The target is a DUF1801 domain-containing protein from Archaea.

Target sequence: MLRRLRRTIQAAAPDAEEVLSYGMPAFRQRRILVYFAAFKDHCSLFVGSAGVRRQFSAELGPFMTGKGTARFTPDRPLPARLVTRIVKARVAEIAVRRAT

Starting binder sequence: QRRYPLSPEQFRIVRGFLAFQAADLGPEARDPRKVEEAFEEAIEVLQEFGIPLDESQIDRLRELFRKLVRRQ

The predicted pose of the binder on its target:
């Protein structure tokens, strides 16, 4: 369910805002953190960084349907701890690029 | 007649997202397999999020993506 996902992302990145980017719902803190959407039978999450996707690939694996998008449902949610770690890693990545 | 022709606005969205993904590759842009993987991921995202793409459109976008990567 997207409500729990939103709460988790907002807690992990309090300065992020929910926006539409390329017509897709997303959270952004200077740059895109994730894209997400709800569909009839599942929800989807796409992490906005190839590096972060690789860092968490083992943990994302059970949810992946291809190479980039994780799918989840109310019966098999993305663990809040995993989402928190992904979002914080992306925020840190963006902060490093700003410093350099 | 194929269905789901991209409007000019949809094409700008698709091109913008592909440019974003091309820029995100960094050093992996030198590896043709990583470039193709990134393209496939980007197409999956666009299709997952409701942008209809047929095989002919995907083939044209693949060439566009390769050009965008070379510009990096």
């Amino acid at each position: 369910m997207l409500r729990r996902l939103r709460r988790t992302i907002q807690a992990a990145a309090p300065d992020a805002e929910e926006v539409l980017s390329y017509g897709m719902p997303a959270f952004r803190q200077r740059r895109i953190l994730v894209y997400f959407a709800a569909f009839k039978d599942h929800c989807s999450l796409f992490v906005g960084s190839a590096g972060v996707r690789r860092q968490f690939s083992a943990e994302l694996g059970p949810f992946m349907t291809g190479k980039g998008t994780a799918r989840f449902t109310p019966d098999r949610p993305l663990p809040a701890r995993l989402v928190t770690r992904i979002v914080k890693a992306r925020v840190a990545e963006i902060a490093v690029r700003r410093a350099t | 007649q194929r269905r789901y022709p991209l409007s000019p606005e949809q094409f700008r969205i698709v091109r913008g997202f592909l440019a974003f993904q091309a820029a995100d590759l960094g050093p992996e842009a030198r590896d043709p397999r990583k470039v193709e993987e990134a393209f496939e991921e980007a197409i999956e995202v666009l299709q997952e999020f409701g942008i209809p793409l047929d095989e002919s459109q995907i083939d044209r976008l693949r060439e566009l993506f390769r050009k965008l990567v070379r510009r990096q």

All structures and binding outcomes here are computed predictions, with no experiment behind them.

What happens when Phe20, in the binder's first helix, is mutated to Leu?

Prediction: Computed binding goes up. Phe20 only grazes the target's Tyr22, Tyr35 and Gly48, whereas Leu settles against Tyr22, perhaps because the smaller side chain fits more easily. This design becomes the baseline, the best so far, on which the next step builds.

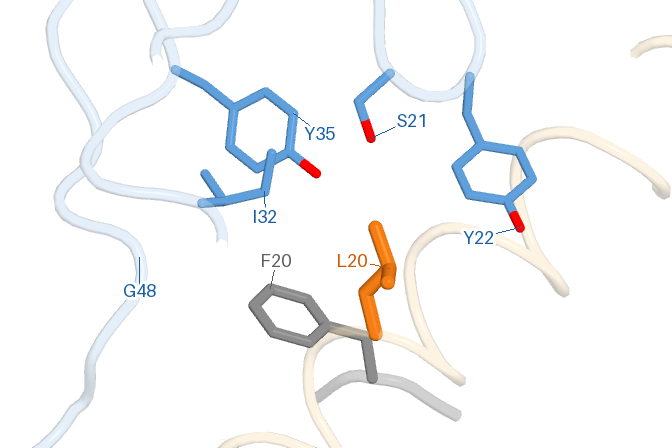
Phe20 to Leu near the target's Tyr22, Tyr35 and Gly48, with the old side chain gray, the new one orange and target residues blue. Here and below, any dashes link polar atoms that lie close in one sampled model; the text counts only contacts that most of the models share.

How does the binder respond to Arg70 to Ala, in its third helix?

Prediction: Computed binding stays about level. Neither side chain makes a lasting contact with the target, so the baseline keeps Arg70.

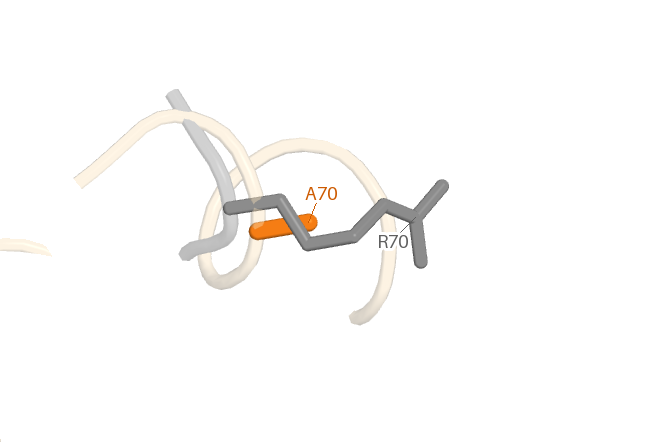
Arg70 to Ala, with no target residue close enough to draw.

What follows from Glu40 to Asp, in the binder's second helix?

Prediction: Affinity is expected to hold steady. Both acids lie against the target's Lys67 and form a salt bridge with it, so either length appears to serve. Glu40 stays.

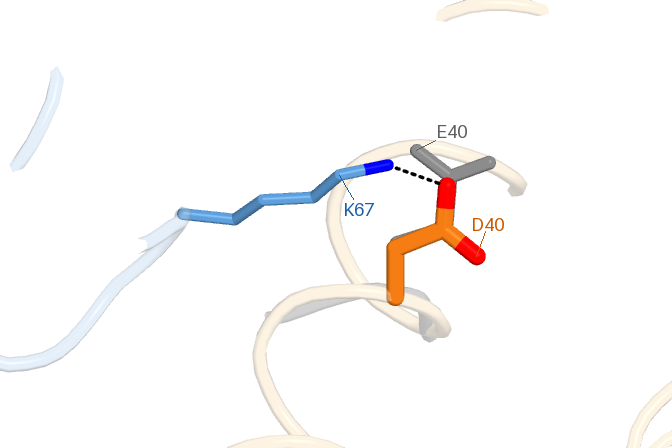
Glu40 to Asp beside the target's Lys67.

What if the binder takes Phe17 to Met in the first helix and Glu28 to Ser in the following loop?

Prediction: Computed binding goes down. Phe17 nestles against the target's Met24, Tyr35 and Phe46, and Met no longer reaches Phe46. Ser28 gives up the salt bridge from Glu28 to the target's Arg54. Either loss could be responsible, and neither mutation is kept.

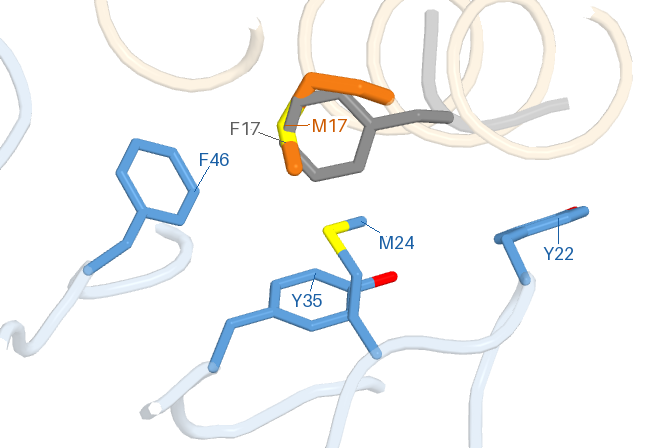
Phe17 to Met among the target's Tyr22, Met24, Tyr35 and Phe46.

How does Asp24 to Asn, in the binder's first helix, fare?

Prediction: This mutation is expected to reduce affinity. Asn retains a backbone hydrogen bond to the target's Arg97 but loses the salt bridges to Arg31 and Arg90. The side chains are similar in size, which points to negative charge as what these arginines need. Asp24 stays.

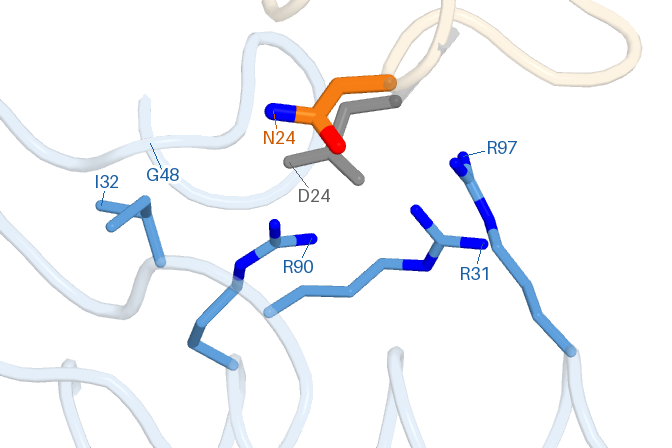
Asp24 to Asn near the target's Arg31, Arg90 and Arg97.

What comes of pairing Gly26 to Tyr, in a binder loop, with Glu48 to His, in the second helix?

Prediction: Computed binding goes down. Tyr26 adds a backbone hydrogen bond to the target's Arg97, which Gly only skims. His48 keeps a hydrogen bond to the target's Ser44, but loses those to His42 and Thr69 and the salt bridge to Arg71. Disrupting this polar network is a plausible cause, though neither mutation is tested alone. Both are dropped.

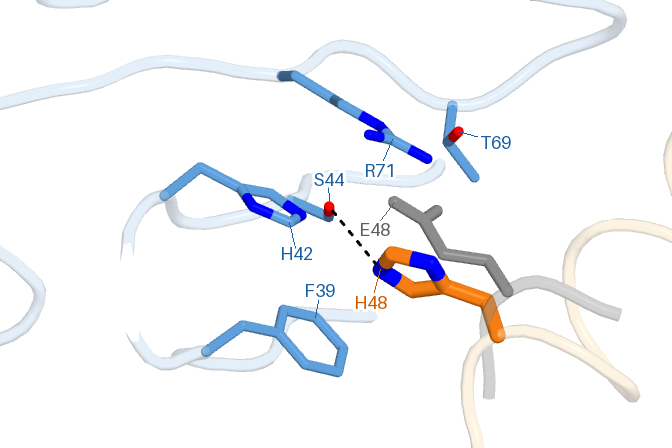
Glu48 to His beside the target's His42, Ser44, Thr69 and Arg71.

What is the effect of Ile13 to Asp, in the binder's first helix?

Prediction: Computed binding hardly moves. Both residues rest against the target's Tyr22, so this contact does not seem to require a hydrophobic side chain. The baseline is unchanged.

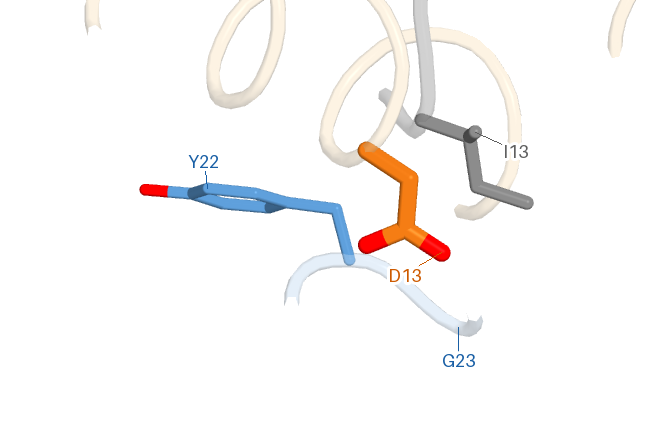
Ile13 to Asp near the target's Tyr22 and Gly23.

Suppose the binder combines Ala23 to Asp in the first helix with Glu44 to Asp in the second?

Prediction: The pair is expected to enhance affinity. Ala23 only brushes the target's Arg31, while Asp forms a salt bridge with it and a backbone hydrogen bond to Arg97. Asp44 still hydrogen-bonds to the target's backbone from Lys67 to Thr69, trading a bond to Gly66 for another to Thr69. An extra acid suits the arginines, but the credit cannot be divided. Both mutations join the baseline.

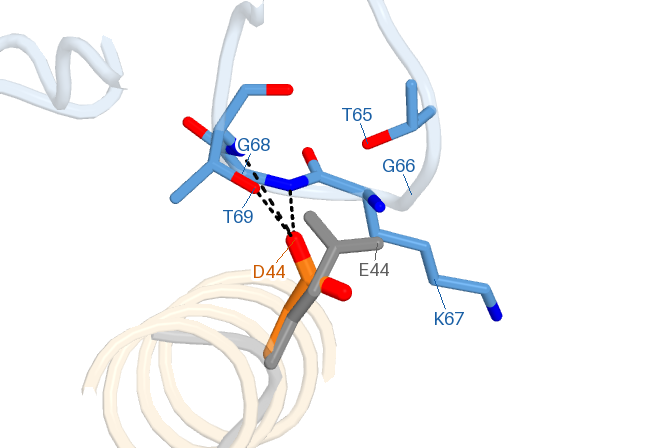
Glu44 to Asp along the target's loop from Thr65 to Thr69.

What does Val45 to Ala do in the binder's second helix?

Prediction: Computed binding goes up. Val touches the target's Phe46 and Thr69, and Ala touches only Phe46. The contacts alone do not explain the gain, although a smaller residue may let the helix sit more comfortably. Ala45 is carried forward.

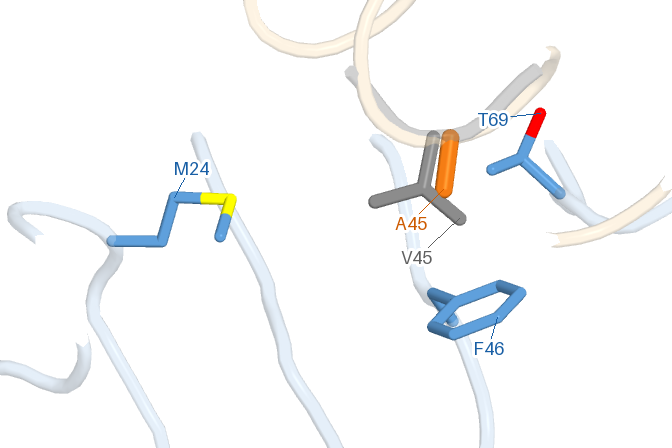
Val45 to Ala near the target's Met24, Phe46 and Thr69.

How does the binder do with Leu20 to Asp?

Prediction: Little change in affinity is expected. Asp stays against the target's Tyr22 and adds a hydrogen bond to it, but the binder's Asp23 loses its salt bridge to the target's Arg31. These effects may cancel, and Leu20 remains.

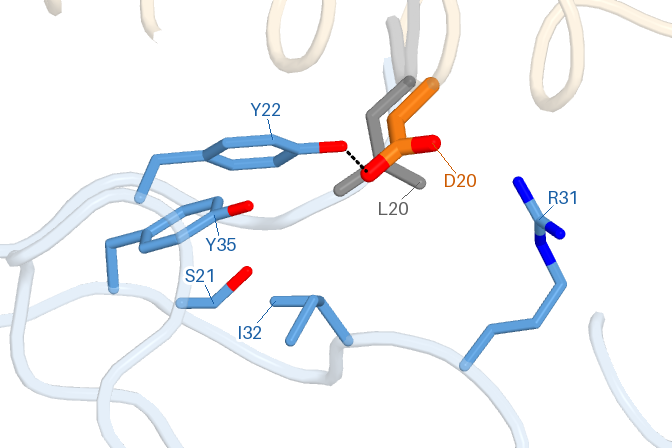
Leu20 to Asp near the target's Tyr22, Arg31 and Tyr35.

What happens when Gln10 to Val accompanies Ile13 to Asp in the binder's first helix?

Prediction: Computed binding goes up. Position 10 has no stable target contact either way, and Asp13 leans on the target's Tyr22 as Ile does. The binder's Phe17 now also meets Tyr22, and its Phe49 meets the target's Ser44. Asp13 alone is neutral on an earlier baseline, so Val10 may help indirectly, but the cause is unclear. Both are kept.

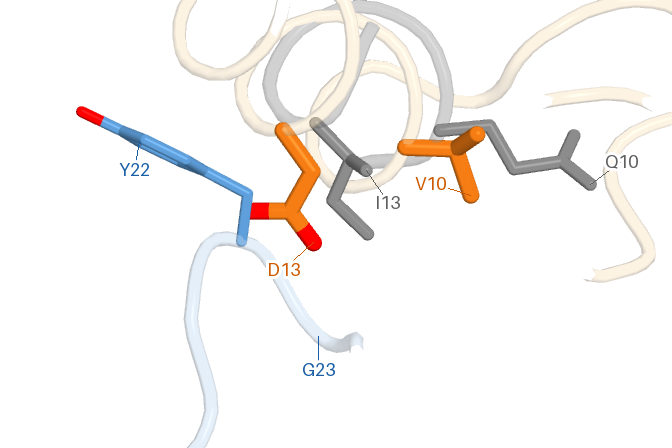
Ile13 to Asp and Gln10 to Val, with the target's Tyr22 and Gly23.

What about Leu20 to Asp together with Asp24 to Glu in the binder?

Prediction: This combination is expected to enhance affinity. Asp20 again hydrogen-bonds to the target's Tyr22. Glu24 preserves the salt bridges to the target's Arg31, Arg90 and Arg97 and also reaches Ser49, though it remains near the like-charged Glu93. Since Asp20 alone is neutral on the preceding baseline, the longer acid may be what helps, alone or in partnership. Both enter the baseline.

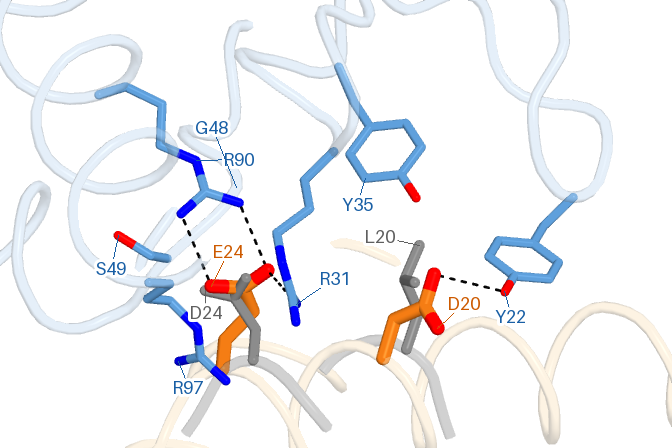
Asp24 to Glu and Leu20 to Asp, with the target's Tyr22, Arg31, Ser49, Arg90 and Arg97.

Where do Phe39 to Gln and Glu40 to Asp, both in the second helix, leave the binder?

Prediction: Computed binding goes up. Position 39 has no persistent target contact before or after, and Asp40 maintains the salt bridge to the target's Lys67. The binder's Gln21 gains a hydrogen bond to the backbone of the target's Gly48, while its Asp44 loses bonds to Gly68 and Thr69. These mixed shifts offer no clear explanation. The baseline takes both mutations.

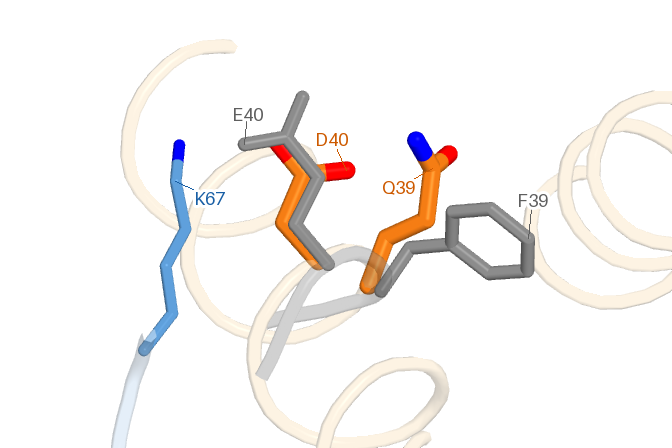
Glu40 to Asp and Phe39 to Gln, with the target's Lys67.

What results from Glu24 to Asn plus Ala45 to Val in the binder?

Prediction: Computed binding goes down sharply. Asn24 hydrogen-bonds to the target's Arg90 and the Gly48 backbone, but the salt bridges to Arg31, Arg90 and Arg97 disappear. Val45 regains contact with the target's Thr69, while the binder's Phe49 loses touch with Ser44 and Phe46. Asn24 and Val45 each trail an alternative in earlier steps, so both probably contribute. Neither is kept.

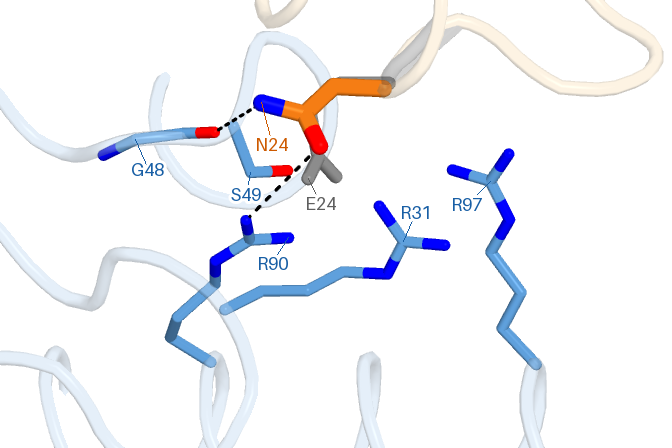
Glu24 to Asn near the target's Arg31, Gly48, Arg90 and Arg97.

How does Glu37 to Met, in the binder's second helix, turn out?

Prediction: Computed binding is essentially unchanged. The salt bridge to the target's Arg54 vanishes and Met finds no regular partner. That bridge seems dispensable, perhaps because the binder's Glu28 also pairs with Arg54. Glu37 stays.

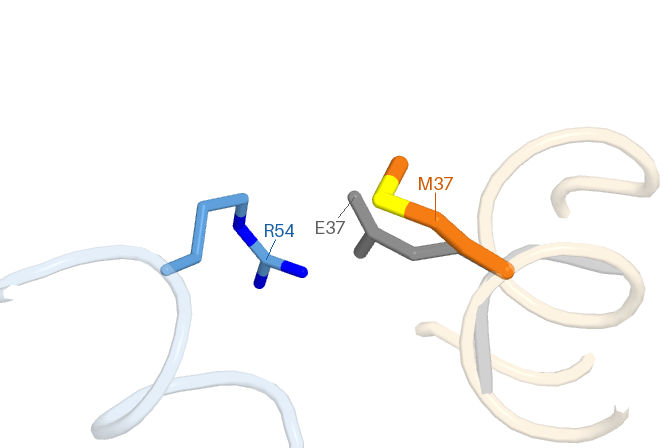
Glu37 to Met beside the target's Arg54.

What if Glu41, in the same binder helix, becomes Gln?

Prediction: Affinity is expected to be much the same. Gln fits against the target's Arg53, Lys67 and Gly68 as Glu does. Hydrogen bonds to Arg53 and the Lys67 backbone replace the Arg53 salt bridge and apparently compensate for it. The baseline retains Glu41.

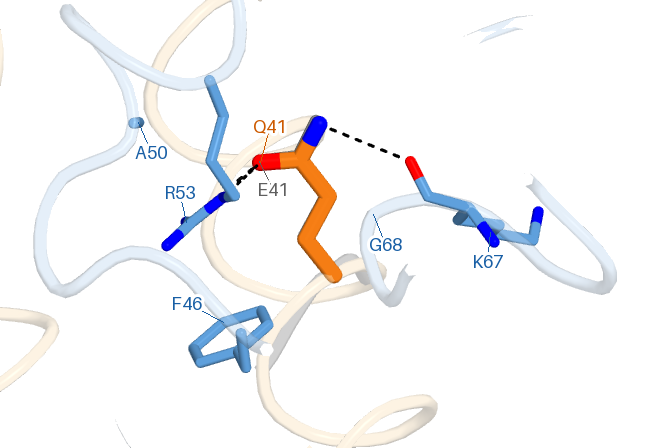
Glu41 to Gln among the target's Arg53, Lys67 and Gly68.

And if the binder carries Asp13 to Tyr along with Glu41 to Gln?

Prediction: Computed binding stays roughly where it is. Tyr13 extends the contact with the target's Tyr22 to Gly23, and Gln41 repeats its hydrogen bonds. The larger ring brings no evident benefit, and neither mutation is adopted.

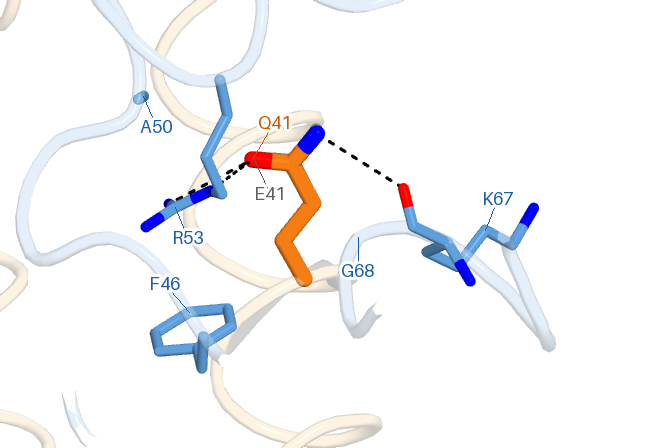
Glu41 to Gln with the target's Arg53, Lys67 and Gly68.

What happens with Phe17 to Ile in the binder's first helix and Phe49 to Leu in its second?

Prediction: The pair is expected to reduce affinity greatly. Ile17 loses the target's Met24 and Phe46, and Leu49 loses Ala37 and Phe46. The binder's Gly16 and Asp20 also lose their hydrogen bonds to the target's Tyr22. The smaller side chains probably cover this hydrophobic surface less well than the rings do, though their separate effects are unknown. Both are dropped.

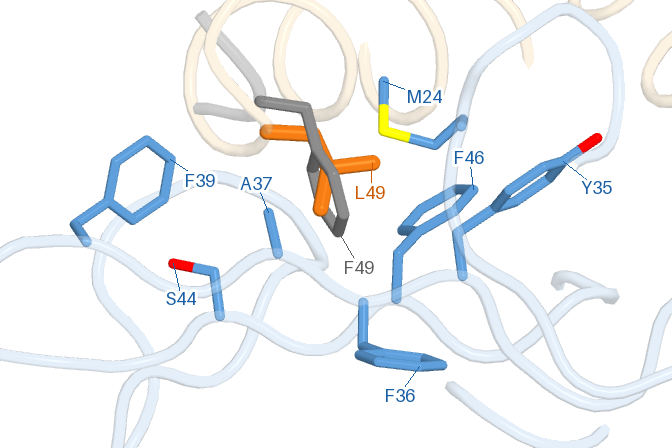
Phe49 to Leu against the target's Met24, Tyr35, Phe36, Ala37 and Phe46.

The best design overall is the baseline reached with Phe39 to Gln and Glu40 to Asp. It also carries Val10, Asp13, Asp20, Asp23, Glu24, Asp44 and Ala45. Its computed binding is far above that of the starting binder, and its interface is predicted with confidence.

Final binder sequence: QRRYPLSPEVFRDVRGFLADQADELGPEARDPRKVEEAQDEAIDALQEFGIPLDESQIDRLRELFRKLVRRQ

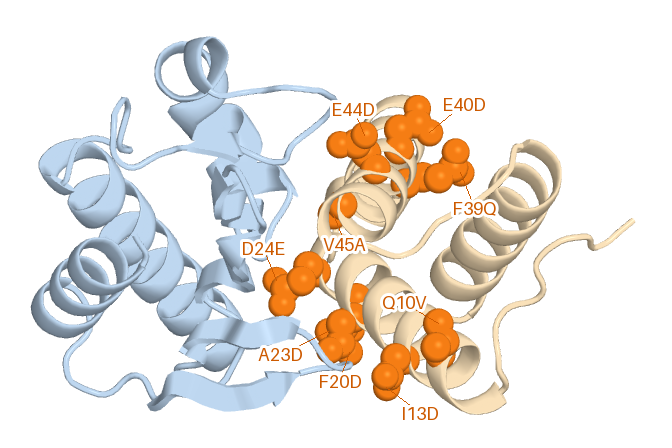
The final complex, with the target pale blue, the binder pale orange and side chains that differ from the start as orange spheres.

For this target, the predictions favor a hydrophobic center bordered by acidic residues. The binder's Phe17 and Phe49 cover the strand surface around the target's Met24, Tyr35 and Phe46, with a small Ala at binder position 45. Acids at binder positions 23 and 24 face the target's Arg31, Arg90 and Arg97. The binder's Glu48 pairs with the target's Arg71, and its Asp44 hydrogen-bonds to the Lys67 backbone. Beside the target's Tyr22, binder position 20 accepts Leu or Asp, while positions 13, 37, 40 and 41 tolerate the alternatives tried.

The predictions argue most directly against removing the charge at binder position 24 and against Val in place of Ala45. They also discourage replacing the central phenylalanines, Glu28 or Glu48, although that evidence comes only from paired mutations.